The surface covered by this nanobody combined a helix bearing both leucines and charged side chains, the loop that followed it, and a neighbouring β-strand with backbone available for pairing. It belonged to an ATP-binding protein from Streptosporangiaceae, and the sequence used may represent just one domain.

Target sequence: MEIKIGVQSVHRELVVETDLSAEEIEEELRKALASEKGVFSLTDTKGRRVVVPVDSLGFVEIGEDESRPVGFGGTL

Starting nanobody: QVQLVESGGALVQPGGSLRLSCAASGFGFVTFYSRWYRQAPGKEREWVAGILGPSGDTSYEDSVEGRFTISRDDARNTVYLQMNSLKPEDTAVYYCTKLVRYPGTRLFILYWGQGTQVTVSS

The predicted pose of the binder on its target:
């Protein structure tokens, strides 16, 4: 699953590959948003943690791409 | 596109009350989350209160808990902040935010309003 995260004041979006389902990602986002000092965090497929304060989010786009041949087919 | 418009900011005496509104324009979206923030002159922006879209669960920053109440009217796509027992320390520009999702997409977008001024002074 590919996730694109827009962060305020950051020129480029973050792209995160994760083993979580779209539903699990939405639940993590909901949990982060429910807390006072909410932090949206994910662990990518390489074991690295990506941490974004919810106050800094611009957008989150949950893609359909996974670890399959991602160079195949459409861009856009 | 969604636009957020805050209203209700005013000059008020200590101990007074105000009700802020944050109306979202547009259709075809679901509000996933709403928060109020404030920024006083010379200070960093701080979180004040939040409400989850589906559950309605609320949360508050310690200094406003018991005095401020966040609520919503889903039919009007509007979130409110009832502010009671106002203190000079509550003087700030108040901003609302909404994280929205459009059905049929997996895109979540955070929108910010332009802010409404609250001034608490005698």
């Amino acid at each position: 699953m590919e996730i694109k995260i827009g962060v305020q004041s950051v020129h480029r979006e973050l792209v995160v590959e994760t083993d979580l389902s779209a539903e699990e990602i939405e639940e993590e986002l909901r949990k982060a948003l429910a807390s006072e000092k909410g932090v949206f965090s994910l662990t990518d497929t390489k074991g690295r943690r990506v941490v974004v304060p919810v106050d800094s989010l611009g957008f989150v786009e949950i893609g359909e791409d996974e670890s399959r041949p991602v160079g195949f087919g459409g861009t856009l | 596109q969604v636009q957020l418009v805050e209203s209700g900011g005013a000059l008020v005496q200590p101990g007074g009350s105000l009700r802020l509104s944050c109306a979202a324009s547009g259709f075809g979206f679901v509000t996933f989350y709403s928060r109020w923030y404030r920024q006083a002159p010379g200070k960093e922006r701080e979180w004040v209160a939040g409400i989850l879209g589906p559950s309605g669960d609320t949360s508050y920053e310690d200094s406003v808990e018991g005095r401020f109440t966040i609520s919503r009217d889903d039919a009007r796509n509007t979130v409110y902040l009832q502010m009671n027992s106002l203190k000079p320390e509550d003087t700030a520009v108040y901003y609302c935010t909404k994280l929205v999702r459009y059905p049929g997409t997996r895109l979540f977008i955070l929108y910010w309003g332009q802010g409404t001024q609250v001034t608490v002074s005698s």

Every structure described here, like every gain, loss or neutral result, was a computational estimate rather than a measurement. Residues are numbered sequentially along each chain, without an antibody numbering scheme.

In the starting model, the binder's CDR3 loop ran alongside the target's strand, making backbone hydrogen bonds to Gly58, Val60 and Ile62. CDR1 and CDR2 lay against the target's helix, around Leu29, Arg30 and Leu33. Each variant was made from the best design up to that point, called the working design.

## Ile109Glu

Replacing Ile109 in CDR3 with glutamate gave a better predicted binder, which became the working design. Both side chains only grazed the target's Gly58 and Phe59, so local contacts did not explain the gain. Elsewhere, the binder's Trp112 settled against target Asp55, and its Asp62 was no longer close to the like charge of target Glu36. Either shift may have helped.

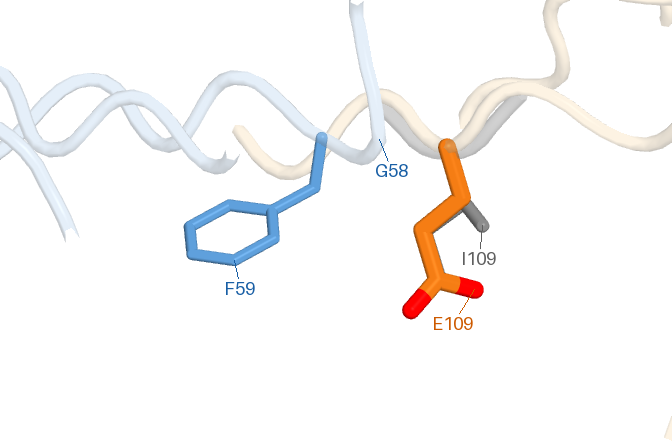
Ile109Glu beside target Gly58 and Phe59, with the old side chain in gray, the new one in orange and target residues in blue. Only one of the repeated predictions is pictured each time, with dashes for its possible hydrogen bonds; some don't hold up in repeat predictions, and the text doesn't count them.

## Arg35Phe

The CDR1 substitution Arg35Phe scored below the working design. Arginine had donated a hydrogen bond to the backbone of target Ser35, which a phenyl ring cannot do, and the ring rested on target Leu33 instead. Its neighbours were disturbed too: binder Phe32 lost contact with target Arg30 and Leu33, while binder Tyr33 reached Arg30 but gave up its hydrogen bond to the Leu33 backbone. The new packing apparently did not cover these losses.

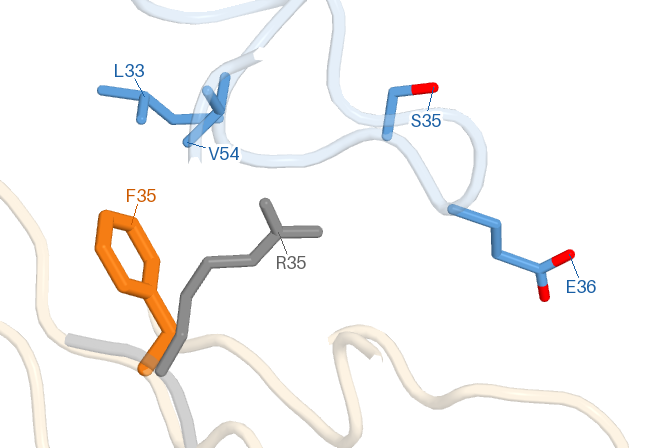
Arg35Phe with target Leu33, Ser35, Glu36 and Val54.

## Arg106Phe

With Arg106Phe in CDR3, the modelled interaction got weaker. Arginine had lain against target Ala22 and Ile62, paired its backbone with that of Ile62, and hydrogen-bonded to the backbone of Gly63. Phenylalanine kept all but the Gly63 bond, suggesting that the polar tip added something beyond packing. Binder Tyr33 also lost contact with target Ala34.

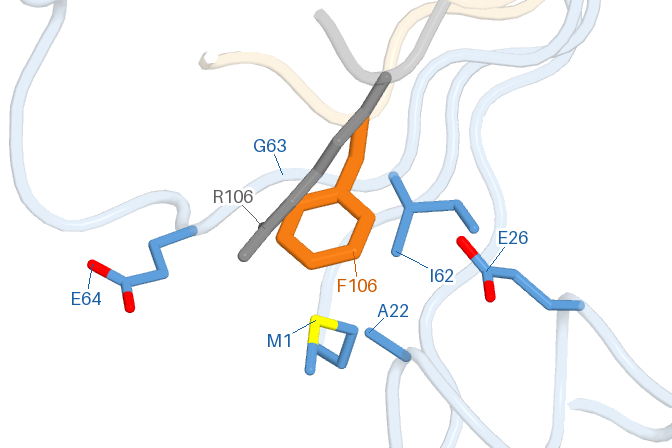
Arg106Phe among target residues including Ala22, Ile62 and Gly63.

## Glu109Pro

Proline in place of the binder's Glu109 made a far poorer predicted binder. Glutamate had only brushed target Gly58 and Phe59, yet the variant could not be placed reliably on the target. A backbone effect is plausible: position 109 sat between residues that paired with the target's strand, and proline both restricts the chain's shape and removes an amide hydrogen.

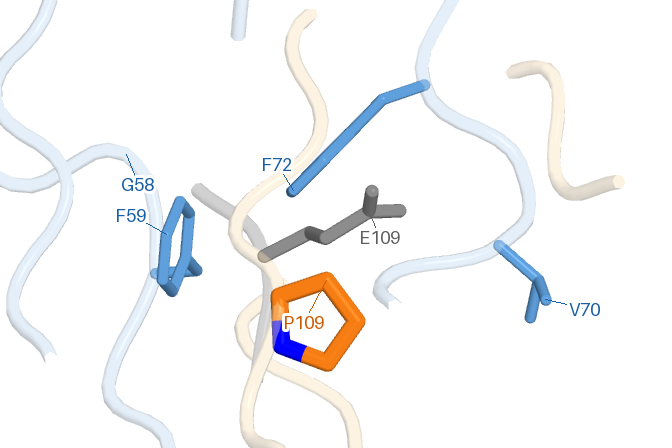
Glu109Pro with target Gly58, Phe59, Val70 and Phe72.

## Phe108Gln

Phe108Gln, also in CDR3, scored far below the working design. Phenylalanine had bridged the site, its ring against Glu26 and Leu29 of the target's helix and its backbone bonded to Val60 of the strand. The glutamine variant yielded no dependable model of the complex. A flexible, polar side chain was probably a poor filler for the space the ring had occupied.

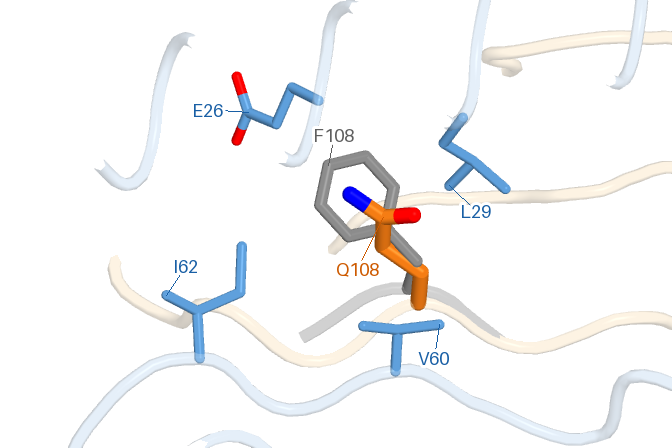
Phe108Gln amid target Glu26, Leu29, Val60 and Ile62.

## Arg106Lys

Exchanging the binder's Arg106 for lysine weakened the modelled interaction. Lysine preserved the packing and backbone pairing with target Ile62 and formed a salt bridge to Glu26, but it lost the contacts with Ala22 and Gly63. Positive charge alone therefore seemed insufficient, perhaps because arginine's broad, flat tip offers hydrogen-bond geometry that lysine cannot match.

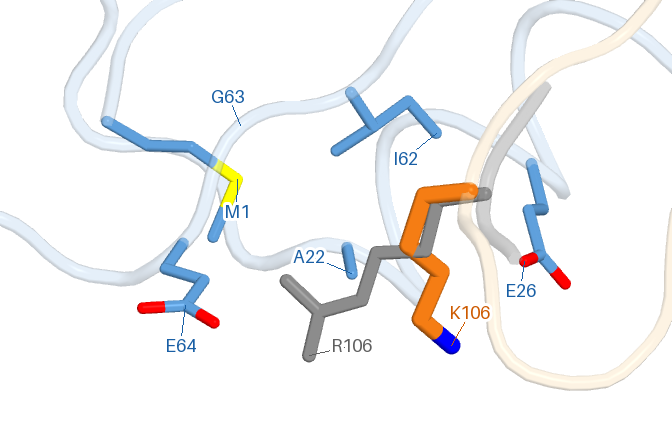
Arg106Lys near target Ala22, Glu26, Ile62 and Gly63.

## Arg106Glu

Reversing the charge with Arg106Glu produced a poorer predicted binder. Glutamate held on to target Ile62 but lacked arginine's contacts with Ala22 and Gly63. A negative charge may also have been unwelcome near the target's Glu26 and Glu64, although the contacts showed no direct repulsion.

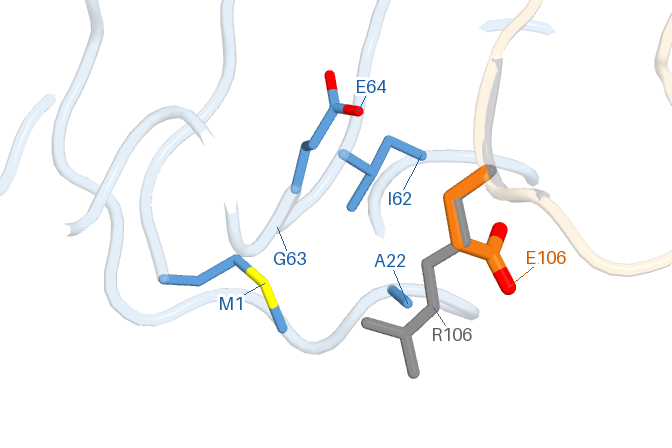
Arg106Glu near target Ala22, Ile62, Gly63 and Glu64.

## Phe108Val

When valine replaced the binder's Phe108, the modelled interaction became much weaker, and no trustworthy binding arrangement emerged. Valine is hydrophobic but short, and probably could not reach across to target Glu26 and Leu29 as the ring had. Together with the glutamine result, this pointed to a need for size and shape as well as nonpolar character.

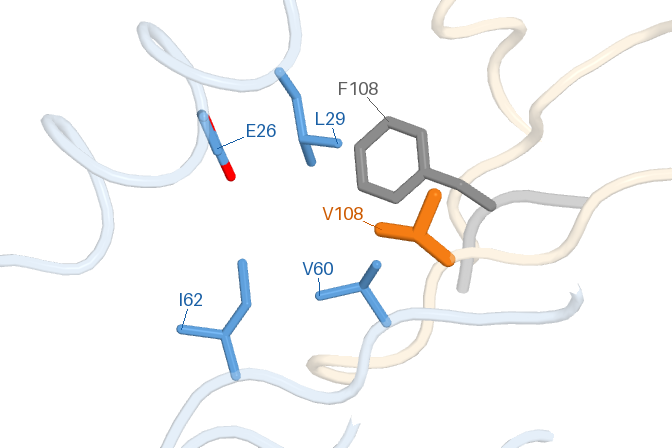
Phe108Val with target Glu26, Leu29, Val60 and Ile62.

## Arg106Ile

The Arg106Ile variant scored far below the working design. Its position on the target was too uncertain to show what became of arginine's contacts with Ala22, Ile62 and Gly63. Phenylalanine, also nonpolar, had cost less here, so isoleucine's branching next to the backbone may have been the additional problem.

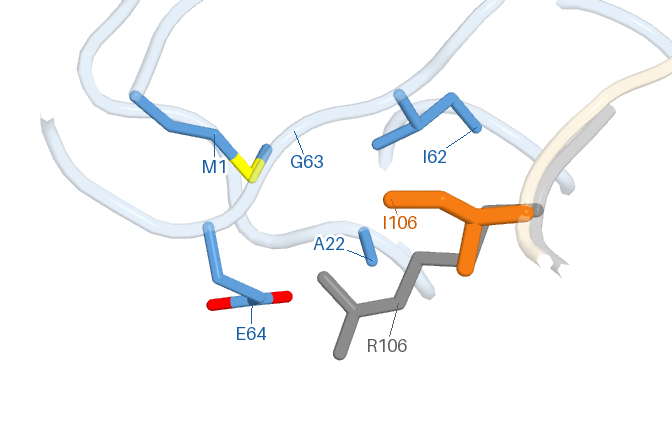
Arg106Ile alongside target Ala22, Ile62 and Gly63.

## Arg35Trp

Tryptophan at position 35 of CDR1 gave a much poorer predicted binder, with no reliable placement on the target. The slender arginine had reached the backbone of target Ser35, and a bulky, rigid indole may not have fitted along the same path. Both aromatic replacements had now fallen short, and Arg35 stayed.

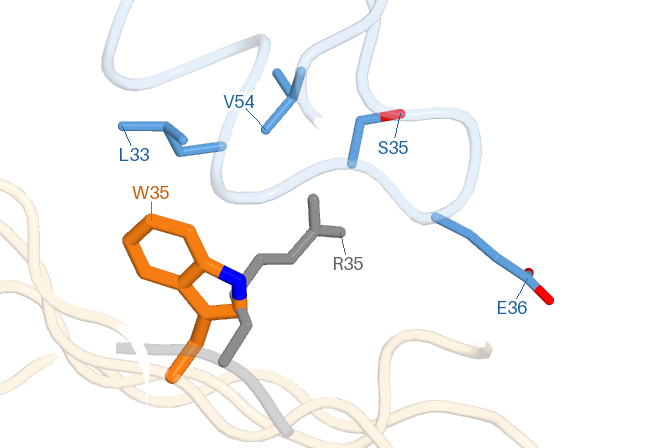
Arg35Trp beside target Leu33, Ser35, Glu36 and Val54.

## Leu107Gly

Leu107Gly in CDR3 greatly weakened the modelled interaction. Leucine had lain across Phe59 and Glu61 on the target's strand, and without it the complex could not be modelled with confidence. Glycine removes that packing surface and also loosens the backbone, and either effect could have undermined the strand pairing on both sides of it.

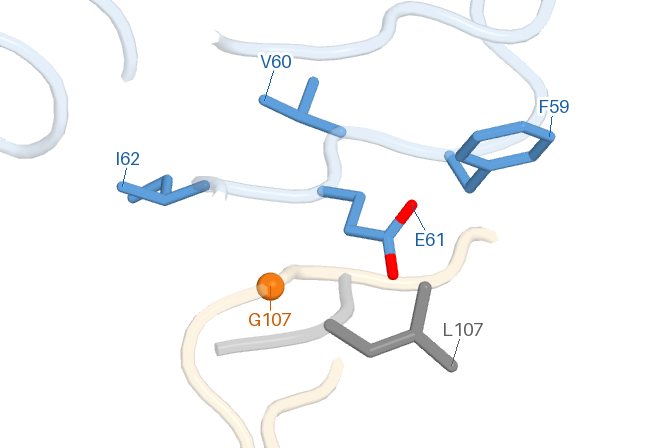
Leu107Gly against target Phe59, Val60, Glu61 and Ile62.

## Phe108Tyr

Phe108Tyr scored about level with the working design. Tyrosine retained the ring contacts with target Glu26 and Leu29 and the backbone bond to Val60, adding a hydrogen bond to Glu26 and packing against Ile62. Binder Phe32 also reached Glu26, while binder Asp62 came near the like charge of target Glu36 again. The aromatic ring appeared to be what mattered, as the extra contacts brought no net benefit. Phenylalanine was kept.

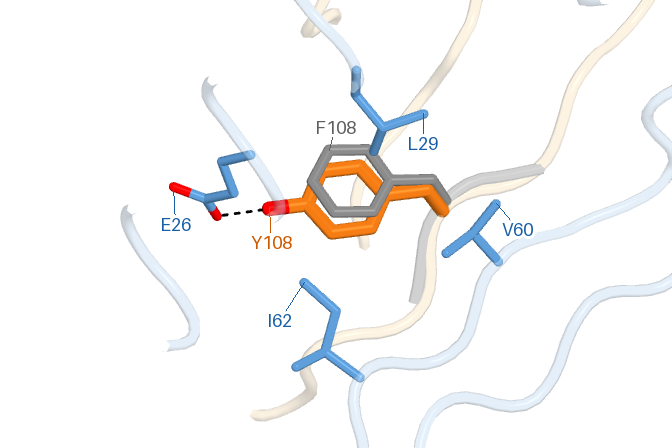
Phe108Tyr surrounded by target Glu26, Leu29, Val60 and Ile62.

## Pro103Leu

Changing Pro103 in CDR3 to leucine strengthened the modelled interaction, and the substitution joined Glu109 in the working design. Neither residue touched the target consistently, and binder Trp112 actually lost its contact with target Asp55, so the contacts offered no explanation. Removing proline's constraint may have let the loop sit more comfortably.

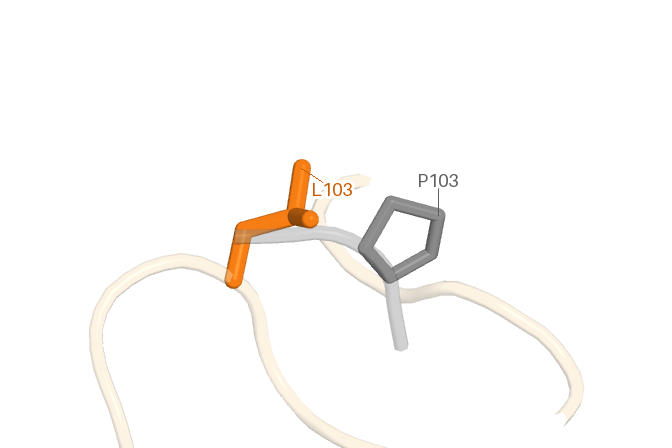
Pro103Leu, with no target residue near enough to be drawn.

## Arg106Thr

Arg106Thr was a far poorer predicted binder than the updated working design. In that design, arginine touched target Ala22 and Ile62 and paired with the Ile62 backbone, though the Gly63 bond was absent. Threonine kept the Ile62 contacts and added a hydrogen bond to its backbone, but lost Ala22. Like isoleucine, threonine branches at its first side-chain carbon, and their shared large penalty suggested that this shape suited the position badly.

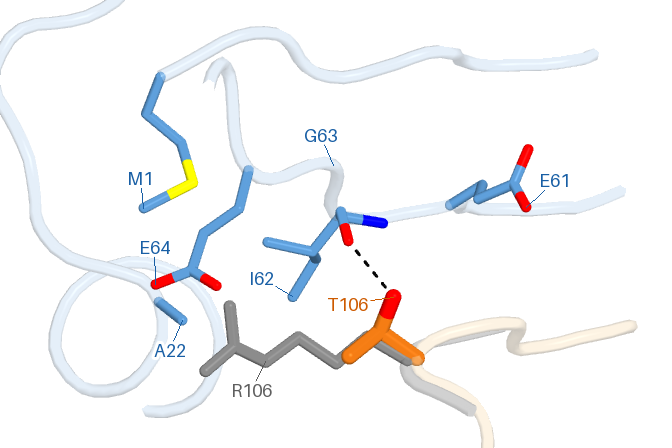
Arg106Thr near target Ala22, Glu61, Ile62 and Gly63.

## Leu52Asp

In CDR2, Leu52Asp scored far above the working design and was carried forward. Leucine had simply rested against Arg30 on the target's helix. Aspartate maintained that contact and added a salt bridge, and giving this positive side chain a complementary partner was the likeliest source of the gain. Around target Asp55, the binder's Leu110 and Trp112 gained packing while its Tyr37 lost a hydrogen bond.

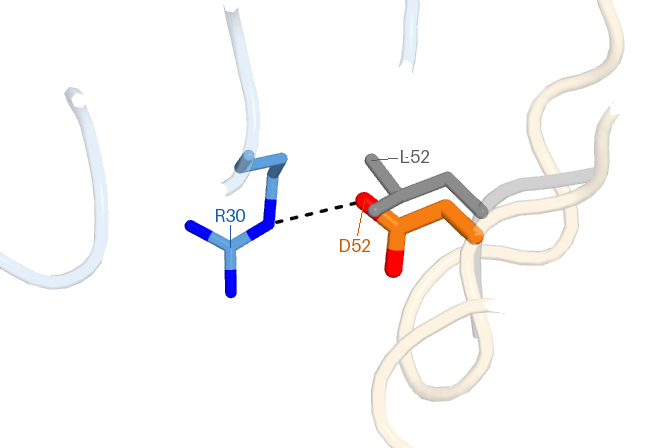
Leu52Asp next to target Arg30.

## Tyr33Met

The modelled interaction got weaker with Tyr33Met in CDR1. Methionine touched target Leu33 and Ala34 just as tyrosine had, and binder Leu99 gained contact with Leu33, so no lost partner accounted for the decline. A rigid, flat ring may have covered this end of the helix better than a flexible chain.

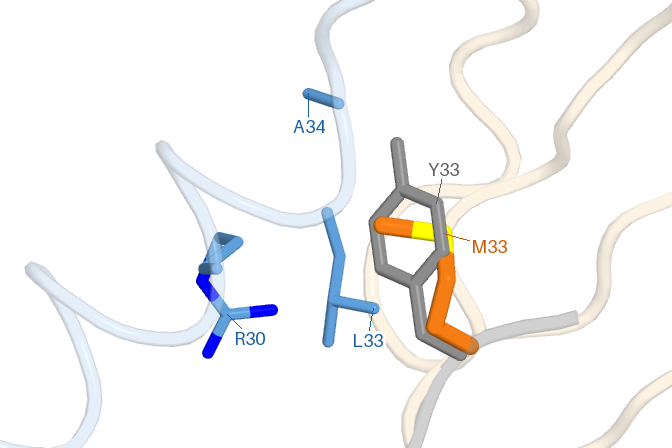
Tyr33Met with target Arg30, Leu33 and Ala34.

## Phe32Gln

Substituting glutamine for Phe32 in CDR1 made a much poorer predicted binder. The ring had spread over Glu26, Leu29, Arg30 and Leu33 of the target's helix, whereas glutamine only skimmed Arg30. Other contacts rearranged: binder Pro54 took over from Asp52 in packing against Arg30, and binder Leu110 and Trp112 came away from target Asp55. Losing the hydrophobic cover on the helix was probably the main cost.

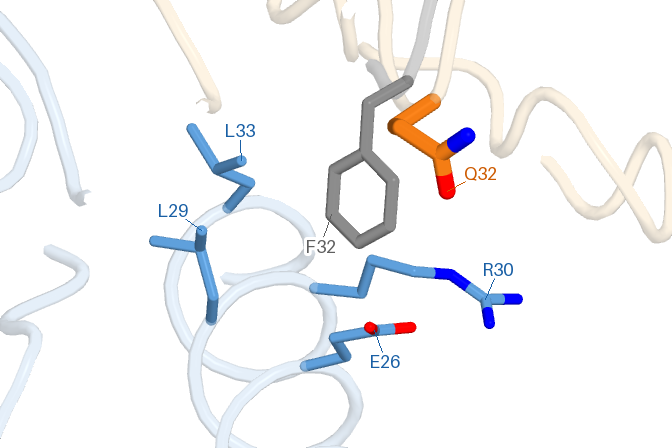
Phe32Gln facing target Glu26, Leu29, Arg30 and Leu33.

## Tyr33Phe

Tyr33Phe left the modelled interaction essentially unchanged, and the working design retained tyrosine. Phenylalanine stayed against target Leu33 and Ala34 and also touched Arg30. Set beside the methionine result, this suggested that the ring was useful and the hydroxyl dispensable.

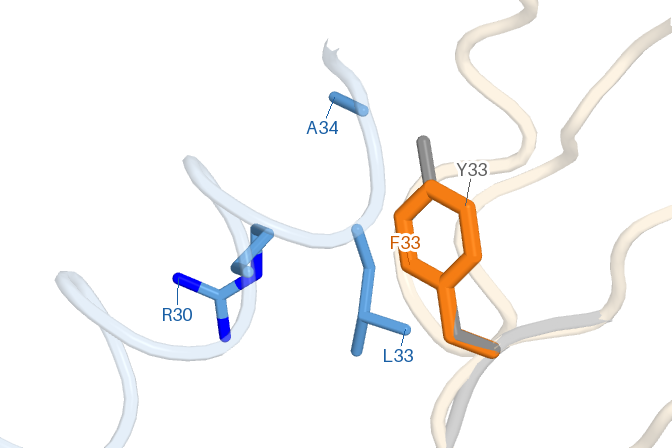
Tyr33Phe beside target Arg30, Leu33 and Ala34.

## The resulting design

The best design overall carried Leu52Asp, Pro103Leu and Ile109Glu. It scored far above the starting nanobody, and its interface was predicted with confidence.

Final sequence: QVQLVESGGALVQPGGSLRLSCAASGFGFVTFYSRWYRQAPGKEREWVAGIDGPSGDTSYEDSVEGRFTISRDDARNTVYLQMNSLKPEDTAVYYCTKLVRYLGTRLFELYWGQGTQVTVSS

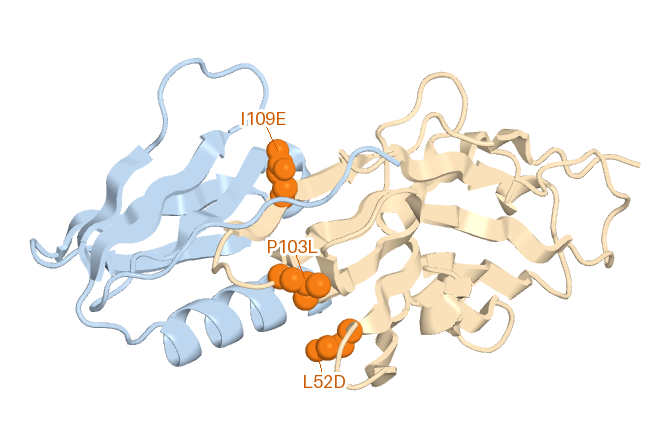
The whole final complex, with the target in pale blue, the binder in pale orange and the side chains that differ from the start as orange spheres.

## What this target wants from a binder

Along the target's strand, the predictions favored a CDR3 that paired its backbone with Gly58, Val60 and Ile62 through binder positions 110, 108 and 106. They preferred arginine at 106 to every alternative tried, leucine to glycine at 107, and phenylalanine or tyrosine at 108 to reach the helix. Glutamate at 109 and leucine at 103 were favored despite little or no direct contact.

On the helix side, the models favored aromatic rings at binder positions 32 and 33 over the patch around target Leu29 and Leu33, and arginine at binder position 35 to reach the backbone of the adjoining loop. Aspartate at binder position 52, opposite target Arg30, gave the largest predicted gain.

The predictions argued against giving up the rings at binder positions 32, 33 and 108, placing bulky aromatics at 35, or putting β-branched residues at 106. Glycine at 107 and proline at 109, both within the strand-pairing stretch, were also heavily disfavored.